Target, the calcium/calmodulin-dependent protein kinase II association-domain domain-containing protein from Rhodospirillaceae bacterium: MKAVEFAANWVGVVNKKSVTQILGLYSESATLLPTFSAVPAKGHNQIETYFRKLLSRDAVAVELDDGSVSVDDISANIRATYGTYTFLYSEQGVQKSFPARFTFVLDTDKLAPIIHHHSSLIPPSP

Starting binder, a nanobody of 114 residues: QVQLVESGGGLVQAEGSLRLSCLVSGDISDYNSLGWYRQAPGKQREFVARIFDTGIIFYADSVRGRFTISKDNSKKTLYLQMGSLQPEDTAVYYCRLRYLRVYWGQGTQVTVSS

Predicted structure:
């Protein structure tokens, strides 16, 4: 899988709502700075806890912003893949959207390539 | 190679209804989301409605309550039932499929006369 396609794959895996498949993207020692928690999640147990809470909502999905993805070649096997996506919630019939910026640091030599994932809400205009 | 073909557009009077269809064909057996977008003359293409393969649905505020998105996976067809149409809904309507890549249809014209 090309690094430029990874974010779309991650979005698709999250939208299938299988925590097991999501964890399969993260290396066992990965760090996640997640969109909806102030506390970093380190390793599979903490990352699992975060995603189980995120996906417990009645309707949650993520949509990648088309054309937003960039890739920096850090080394032969390390890529920084970054862009924007939008978290979509529906609660009691009320739809909300939360645009966010993301960075994945990928080790392309691993089957579970995410070694670091930072995701944060896009700040309001100054 | 994936193809999306829209149909069902046309001319309709205000307060009228139309049903758009989008036939998905080609080498893709799965998708993340299907959706409808529209582009009015002189405007940017805008989101209308989206349905994920899990069945979760989102609408633009401007169409919520008037439009209904649905899909029939056995027919590989996406639908948009448009009701209470207004002149401001006049646009070319595009079908969009998201997998690893984004695929667009050629569009179908919807014209709402006052």
């Amino acid at each position: 899988m090309k690094a430029v396609e990874f974010a779309a794959n991650w979005v698709g895996v999250v939208n299938k709502k299988s925590v097991t498949q999501i964890l399969g993207l993260y290396s066992e020692s990965a760090t996640l700075l997640p969109t909806f928690s102030a506390v970093p999640a380190k390793g599979h147990n903490q990352i699992e806890t975060y995603f189980r809470k995120l996906l417990s909502r009645d309707a949650v999905a993520v949509e990648l912003d088309d054309g937003s993805v960039s890739v920096d070649d850090i080394s032969a096997n390390i890529r920084a893949t970054y862009g924007t996506y939008t978290f979509l919630y529906s609660e009691q019939g009320v739809q909300k959207s939360f645009p966010a910026r993301f960075t994945f640091v990928l080790d392309t030599d691993k089957l579970a390539p995410i070694i670091h994932h930072h995701s944060s809400l896009i700040p309001p205009s100054p | 190679q994936v193809q999306l073909v829209e149909s069902g557009g046309g001319l309709v009077q205000a307060e009228g209804s139309l049903r758009l269809s989008c036939l998905v064909s080609g080498d893709i057996s799965d998708y993340n989301s299907l959706g409808w977008y529209r582009q009015a003359p002189g405007k940017q293409r805008e989101f209308v409605a989206r349905i994920f393969d899990t069945g979760i649905i989102f609408y633009a505020d401007s169409v919520r309550g008037r439009f209904t998105i649905s899909k029939d996976n056995s027919k590989k067809t996406l639908y948009l039932q448009m009701g209470s149409l207004q002149p401001e809904d006049t646009a070319v309507y595009y079908c969009r499929l998201r997998y690893l890549r984004v695929y667009w249809g050629q569009g179908t014209q919807v014209t709402v006369s006052s």

Binder numbering ran sequentially along the chain shown, not by an antibody scheme. No binding was measured: every structure and every outcome below was computed by a structure prediction model.

The modelled site joined helix and strand surfaces of the target. On its helices, A8, N9, G12 and N15 offered small or polar surface, with K16 adding a positive charge and D66 a negative one. Strand residues E63, L64, L88, Y89 and Q95 supplied an acid, greasy patches and an exposed edge, and A59 sat in a loop. Against these the binder set D30 and N32 from CDR1, R50, F52, D53, I56, F58 and Y59 from CDR2, and R96, R98, L100 and V102 from CDR3.

### Variant 1: positions 52 and 98

Carrying F to D at position 52 and R to S at position 98, the binder was probably a far weaker binder than the incumbent, which stayed unchanged. In CDR2, F52 had packed on N15, A61 and L88; in CDR3, R98 had packed on L64 and paired its charge with D66. The model could not place either new side chain reliably. A likely reason is that the pair gave up both a greasy ring and a positive charge facing an acid.

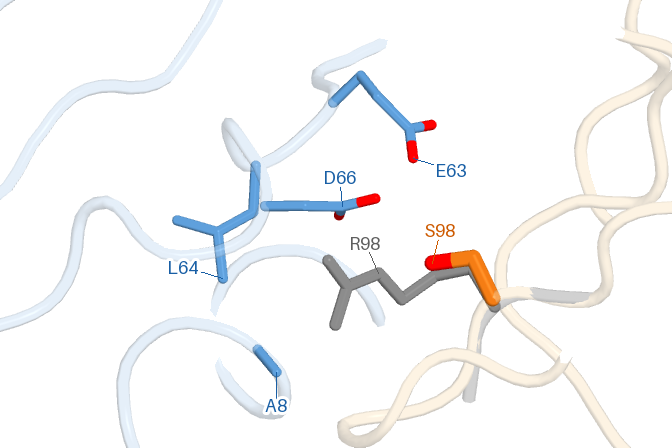
Close-up of R to S at position 98, laid onto the earlier design's pose: old side chain gray, new one orange, target residues A8, E63, L64 and D66 blue. Throughout, dashed lines are the polar contacts of just the one model drawn; the text goes by what most predictions agree on, which may be fewer bonds.

### Variant 2: positions 52 and 53

The target was modelled with a variant carrying F to Y at position 52 and D to R at position 53, which was predicted to associate far less readily than the incumbent. The incumbent was kept. F52 had packed on N15, A61 and L88, while its CDR2 neighbour D53 had formed a salt bridge with K16. No trustworthy new contacts emerged. Tyrosine keeps an aromatic ring, so the likelier culprit was arginine, which brings a positive charge towards the target's lysine; the pair was not separated.

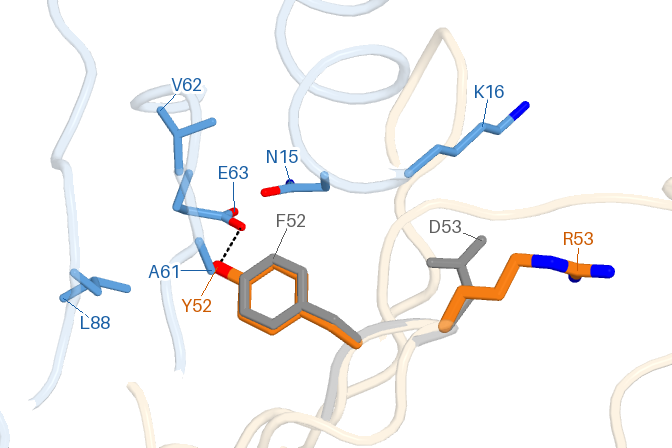
Close-up of F to Y at position 52 and D to R at position 53, with target residues N15, K16, A61, V62, E63 and L88.

### Variant 3: positions 32, 33 and 96

Entry type: variant. Change: N to R at position 32, S to Y at position 33, R to Q at position 96. Verdict: strongly destabilizing for binding, by prediction; the incumbent stood. In CDR1, N32 had packed on G12 and N15 and hydrogen-bonded to N15, and S33 had hydrogen-bonded to E63. In CDR3, R96 had bridged E63 and D66. The variant's interface could not be modelled with confidence. Losing the charge at 96 probably hurt, since neutral glutamine cannot form a salt bridge, but three swaps came together.

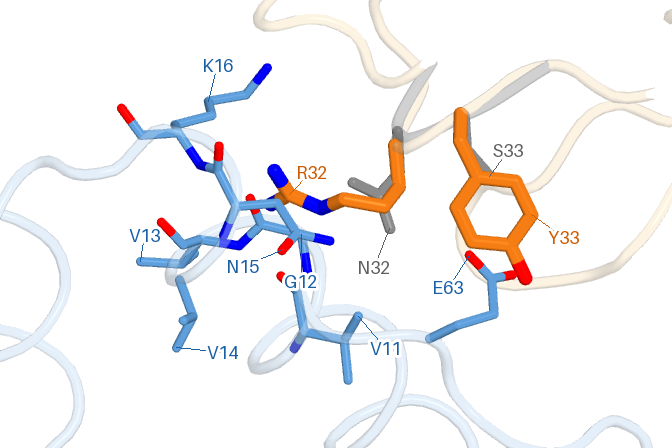
Close-up of N to R at position 32 and S to Y at position 33, laid onto the earlier design's pose, with target residues V11, G12, V13, V14, N15, K16 and E63.

### Variant 4: positions 32 and 58

Carrying N to D at position 32 and F to Y at position 58, the binder was probably a stronger binder than the incumbent. Both swaps were carried forward. D32 kept the hydrogen bond and packing on N15 but lost its packing on G12, and its negative charge lay close to E63. In CDR2, F58 had packed on L88, Y89 and Q95; Y58 still packed on L88 and Q95, and its side chain now hydrogen-bonded to the backbone of A59 and Y89. The backbone hydrogen bond from Y59 to Q95 disappeared. The gain perhaps came from tyrosine's added hydroxyl, though neither swap was tested alone.

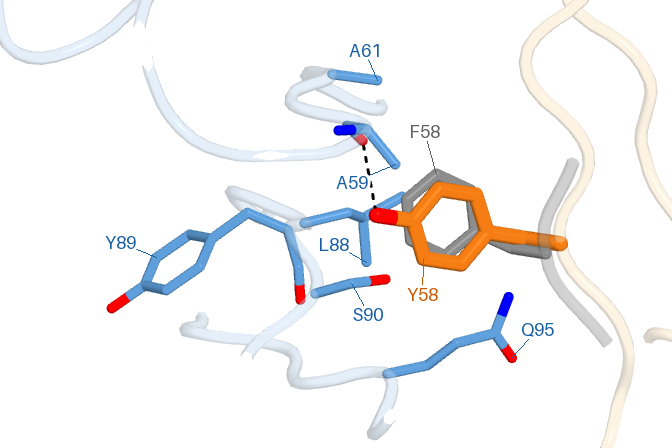
Close-up of F to Y at position 58, with target residues A59, A61, L88, Y89, S90 and Q95.

### Variant 5: positions 58 and 59

The next model paired the target with a variant carrying Y to Q at position 58 and Y to G at position 59, expected to associate far less readily than the incumbent. Neither swap was kept. Y58 had combined packing on L88 and Q95 with hydrogen bonds to the backbone of A59 and Y89, whereas Y59 had only grazed Q95. The new contacts were too uncertain to read. Together the swaps removed two aromatic rings from this stretch of CDR2, which may explain the drop.

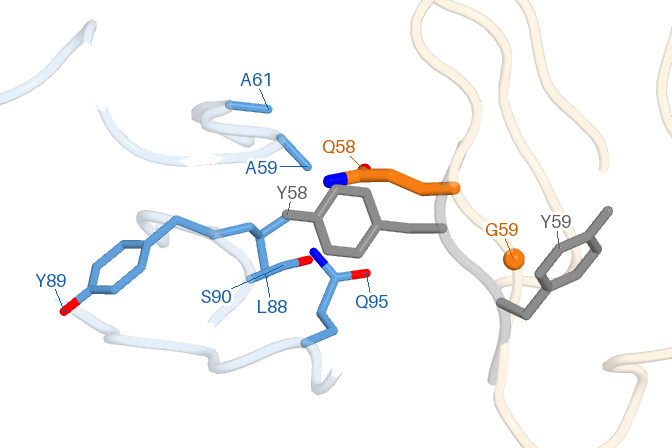
Close-up of Y to Q at position 58 and Y to G at position 59, with target residues A59, A61, L88, Y89, S90 and Q95.

### Variant 6: positions 52 and 54

Entry type: variant. Change: F to V at position 52, T to H at position 54. Verdict: strongly destabilizing for binding, as modelled; the incumbent was retained. F52 had packed on N15, A61 and L88, while T54 had made only slight contact with N15 and K16. No dependable pose was found for either replacement. Valine is greasy but smaller and not aromatic, so it probably filled less of the space held by F52.

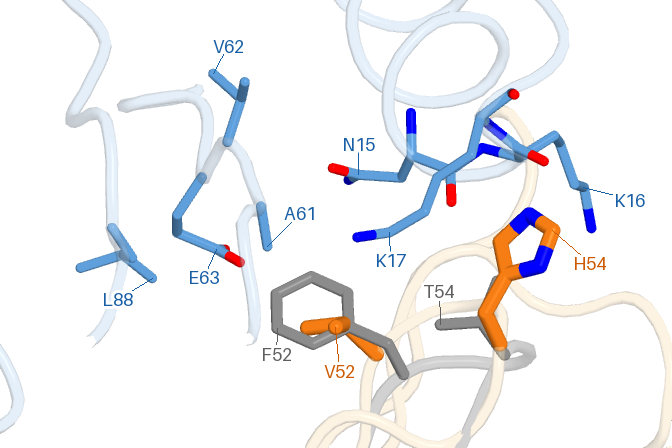
Close-up of F to V at position 52 and T to H at position 54, laid onto the earlier design's pose, with target residues N15, K16, K17, A61, V62, E63 and L88.

### Variant 7: positions 32, 53 and 58

Carrying D to N at position 32, D to R at position 53 and Y to F at position 58, the binder was probably a far weaker binder than the incumbent, which was kept. N32 held its hydrogen bond to N15 but not the packing there. R53 found no stable partner where D53 had bridged K16, and F58 packed on L88 and Q95 without the hydrogen bonds of Y58. Y31 also lost a backbone hydrogen bond to K16. Placing arginine near lysine again looked unfavorable, though the three swaps cannot be separated.

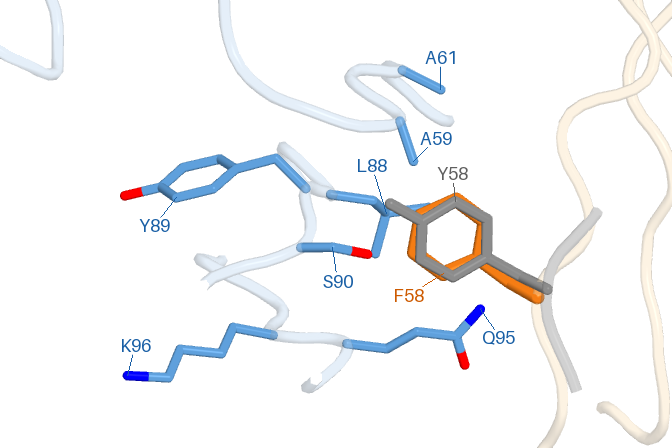
Close-up of Y to F at position 58, with target residues A59, A61, L88, Y89, S90, Q95 and K96.

### Variant 8: positions 53 and 59

The target was then modelled with a variant carrying D to W at position 53 and Y to W at position 59, which was predicted to associate more readily than the incumbent. Both tryptophans were carried forward. W53 packed on K16 in place of the salt bridge from D53, and W59 made a backbone hydrogen bond to Q95, which Y59 had merely touched. Hydrogen bonds from Y31, I57 and R64 were lost. Broad aromatic surface may have outweighed those losses, but the credit stays shared.

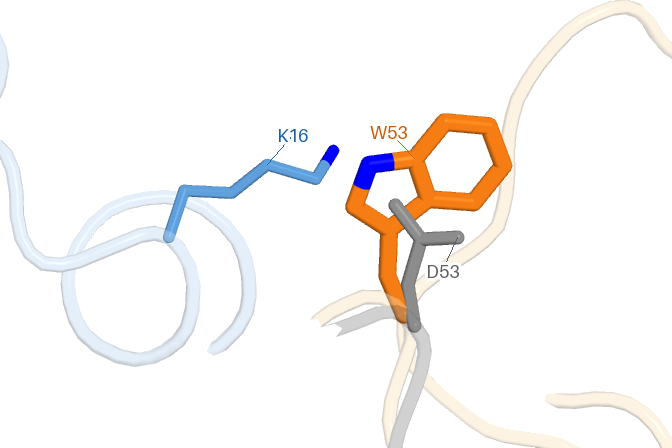
Close-up of D to W at position 53, with target residue K16.

### Variant 9: positions 30 and 54

Entry type: variant. Change: D to H at position 30, T to N at position 54. Verdict: destabilizing for binding, by prediction; the incumbent remained. D30, in CDR1, had formed a salt bridge with K16, but H30 made no lasting contact. N54 touched N15 and K17 as lightly as T54 had touched N15 and K16. W53 also lost its packing on K16. The missing negative charge opposite K16 is a plausible cause.

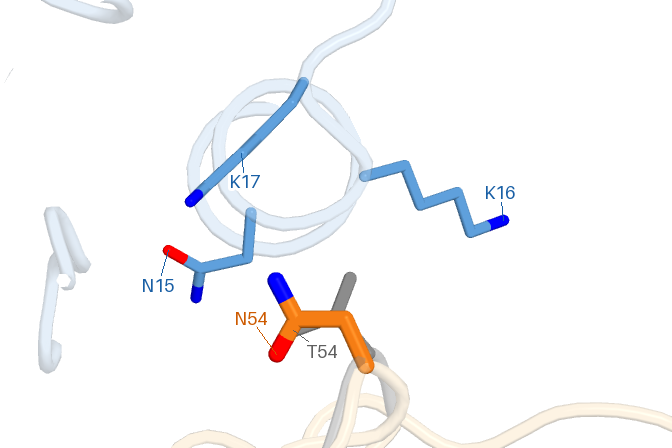
Close-up of T to N at position 54, with target residues N15, K16 and K17.

### Variant 10: positions 58 and 59

Carrying Y to H at position 58 and W to Q at position 59, the binder was probably a far weaker binder than the incumbent, and neither swap was kept. H58 still packed on L88 and Q95 but dropped the hydrogen bonds to the backbone of A59 and Y89. Q59 lost the backbone hydrogen bond that W59 had made to Q95. Packing at 58 was apparently not enough by itself to rescue this pair.

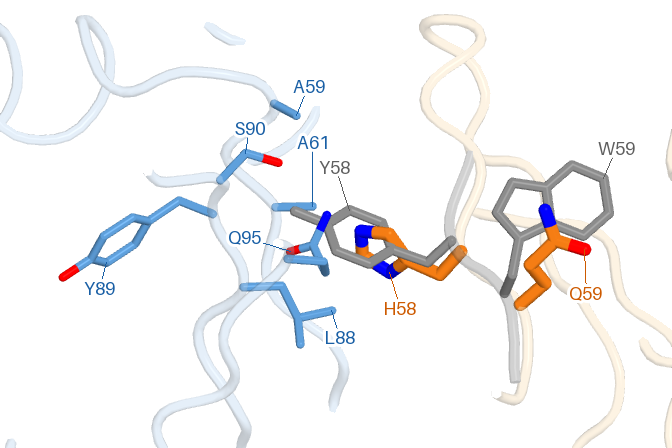
Close-up of Y to H at position 58 and W to Q at position 59, with target residues A59, A61, L88, Y89, S90 and Q95.

### Variant 11: positions 52 and 56

The target was modelled with a variant carrying F to T at position 52 and I to V at position 56, computed to associate far less readily than the incumbent, which stayed in place. F52 had packed on N15, A61 and L88, and I56, also in CDR2, on A59. The replacements could not be positioned credibly. Threonine's small, partly polar side chain probably served poorly in place of the ring; valine was the milder change.

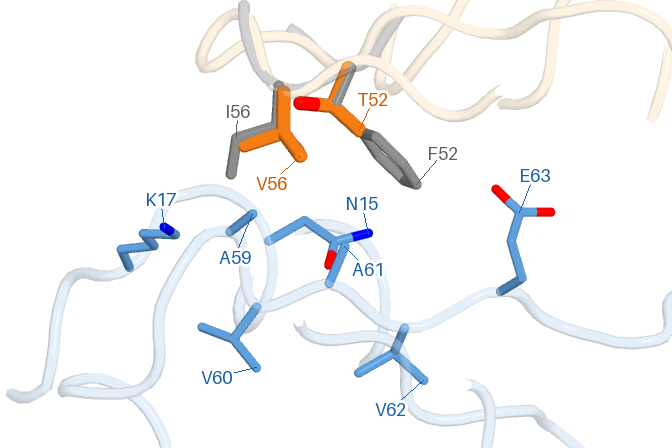
Close-up of F to T at position 52 and I to V at position 56, laid onto the earlier design's pose, with target residues N15, K17, A59, V60, A61, V62 and E63.

### Variant 12: positions 31 and 98

Entry type: variant. Change: Y to W at position 31, R to T at position 98. Verdict: strongly destabilizing for binding, as predicted; nothing was carried forward. Y31, in CDR1, had only brushed K16. R98 had formed a salt bridge with E63 and packed on L64. The altered interface was not resolved with confidence. Threonine has no charge to offer E63, which probably mattered more than the change at 31.

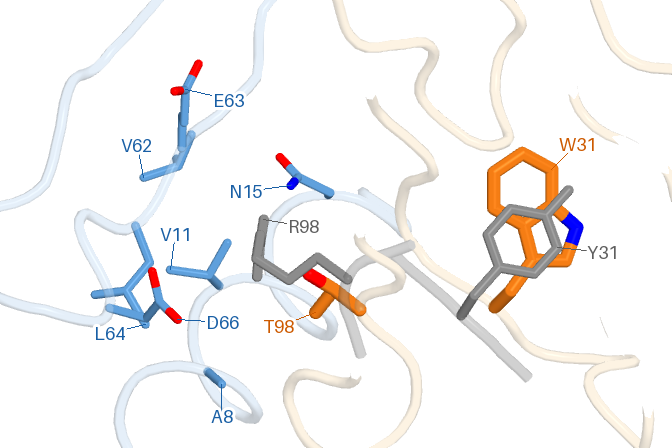
Close-up of Y to W at position 31 and R to T at position 98, with target residues A8, V11, N15, V62, E63, L64 and D66.

### Variant 13: positions 52 and 98

Carrying F to L at position 52 and R to N at position 98, the binder was probably a far weaker binder than the incumbent, which was kept. F52 had packed on N15, A61 and L88; R98 had bridged E63 and packed on L64. Again the model gave no firm placement. Leucine is greasy but lacks a ring, and asparagine is polar but uncharged, so either loss could have contributed.

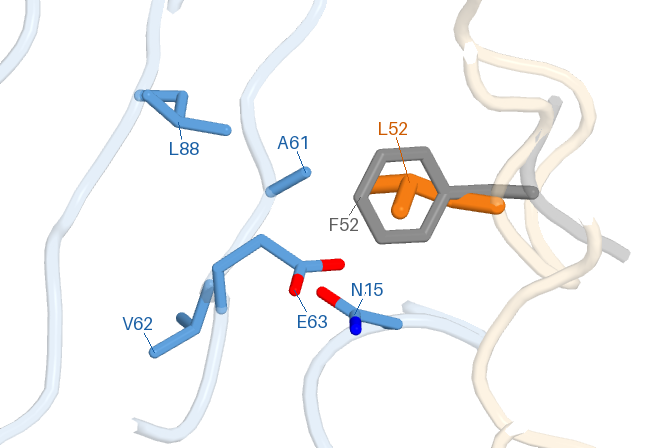
Close-up of F to L at position 52, laid onto the earlier design's pose, with target residues N15, A61, V62, E63 and L88.

### Variant 14: positions 52, 55 and 99

The target was modelled with a variant carrying F to Y at position 52, G to D at position 55 and Y to S at position 99, which was predicted to associate more readily than the incumbent. All three swaps were carried forward. Y52 kept the packing on N15 and A61, gave up L88, and gained a hydrogen bond to E63. D55, like G55, had no settled contact, and S99 skimmed A8 much as Y99 had. The new bond from tyrosine is the clearest visible gain, but the swaps were not isolated.

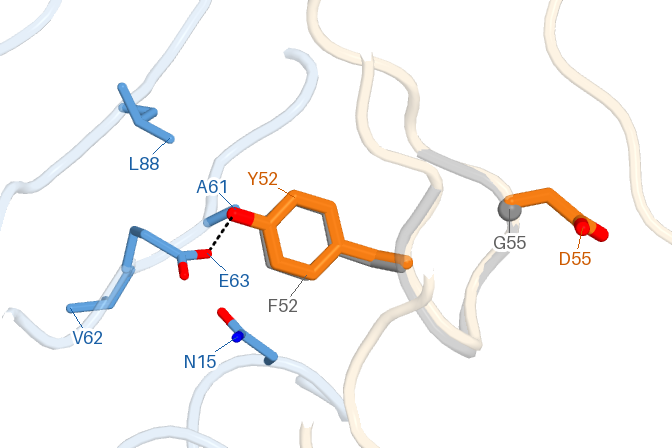
Close-up of F to Y at position 52 and G to D at position 55, with target residues N15, A61, V62, E63 and L88.

### Variant 15: positions 31, 50 and 100

Entry type: variant. Change: Y to S at position 31, R to K at position 50, L to T at position 100. Verdict: strongly destabilizing for binding, by prediction; the incumbent held. Y31 had barely met K16, R50 had packed on E63 and bridged it, and L100, in CDR3, had packed on A8 and N9. The new contacts could not be trusted. Lysine preserves the positive charge at 50, so charge loss does not explain the result; threonine's weaker greasy contact at 100 may have contributed.

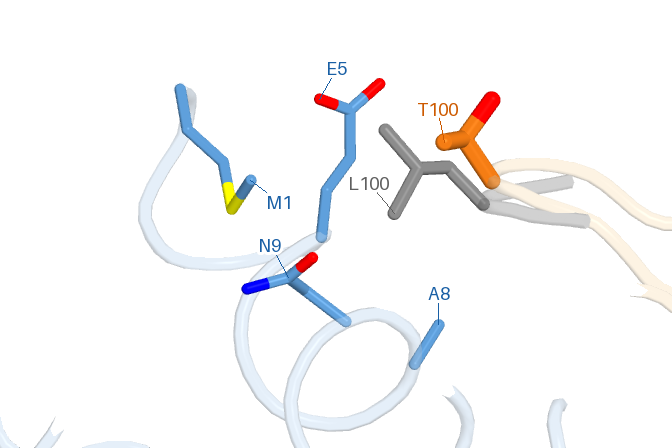
Close-up of L to T at position 100, laid onto the earlier design's pose, with target residues M1, E5, A8 and N9.

### Variant 16: positions 32 and 100

Carrying D to L at position 32 and L to F at position 100, the binder was probably a far weaker binder than the incumbent, and both swaps were dropped. D32 had packed on G12 and N15 and hydrogen-bonded to N15, while L100 had packed on A8 and N9. No convincing pose replaced these contacts. Leucine's side chain cannot hydrogen-bond to N15, a probable cost, while phenylalanine at 100 stayed greasy but was bulkier.

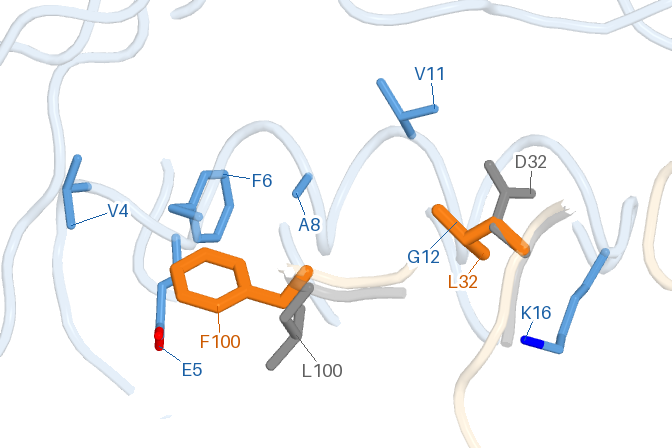
Close-up of D to L at position 32 and L to F at position 100, laid onto the earlier design's pose, with target residues V4, E5, F6, A8, V11, G12 and K16.

### Final design

The best design was the one reached at variant 14, predicted to bind far better than the start. It carried D32, Y52, W53, D55, Y58, W59 and S99: QVQLVESGGGLVQAEGSLRLSCLVSGDISDYDSLGWYRQAPGKQREFVARIYWTDIIYWADSVRGRFTISKDNSKKTLYLQMGSLQPEDTAVYYCRLRSLRVYWGQGTQVTVSS

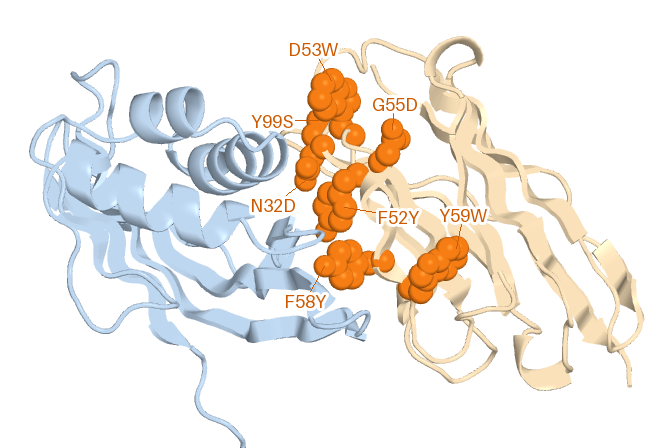
The whole final complex, with the target pale blue, the binder pale orange, and the side chains that differ from the start as orange spheres.

### What this target wants from a binder

The predictions favor arginines facing the acids E63 and D66. In the final model R50 bridged E63, while R96 and R98 each bridged both acids. Every uncharged replacement tried at 96 or 98 fell far behind, and so did lysine at 50, always alongside other swaps.

Position 52 favored an aromatic ring against N15 and A61. Aspartate, valine, threonine and leucine all failed in company; tyrosine failed beside R53 but succeeded beside W53, adding a hydrogen bond to E63. At 58, tyrosine looked best, pairing contact with L88 and Q95 with hydrogen bonds to the backbone of A59 and Y89. Phenylalanine, histidine and glutamine there each accompanied a large predicted loss. Tryptophan at 59 went with a gain, glycine and glutamine with losses.

Near K16, the predictions favored an acid at 30 and tryptophan at 53, and arginine at 53 is best avoided. Position 32 suited a small polar side chain able to hydrogen-bond to N15; arginine and leucine fared badly. At 100, leucine against A8 and N9 outdid both threonine and phenylalanine, again in mixed variants. V102, beside D66, was never varied, so its importance remains open.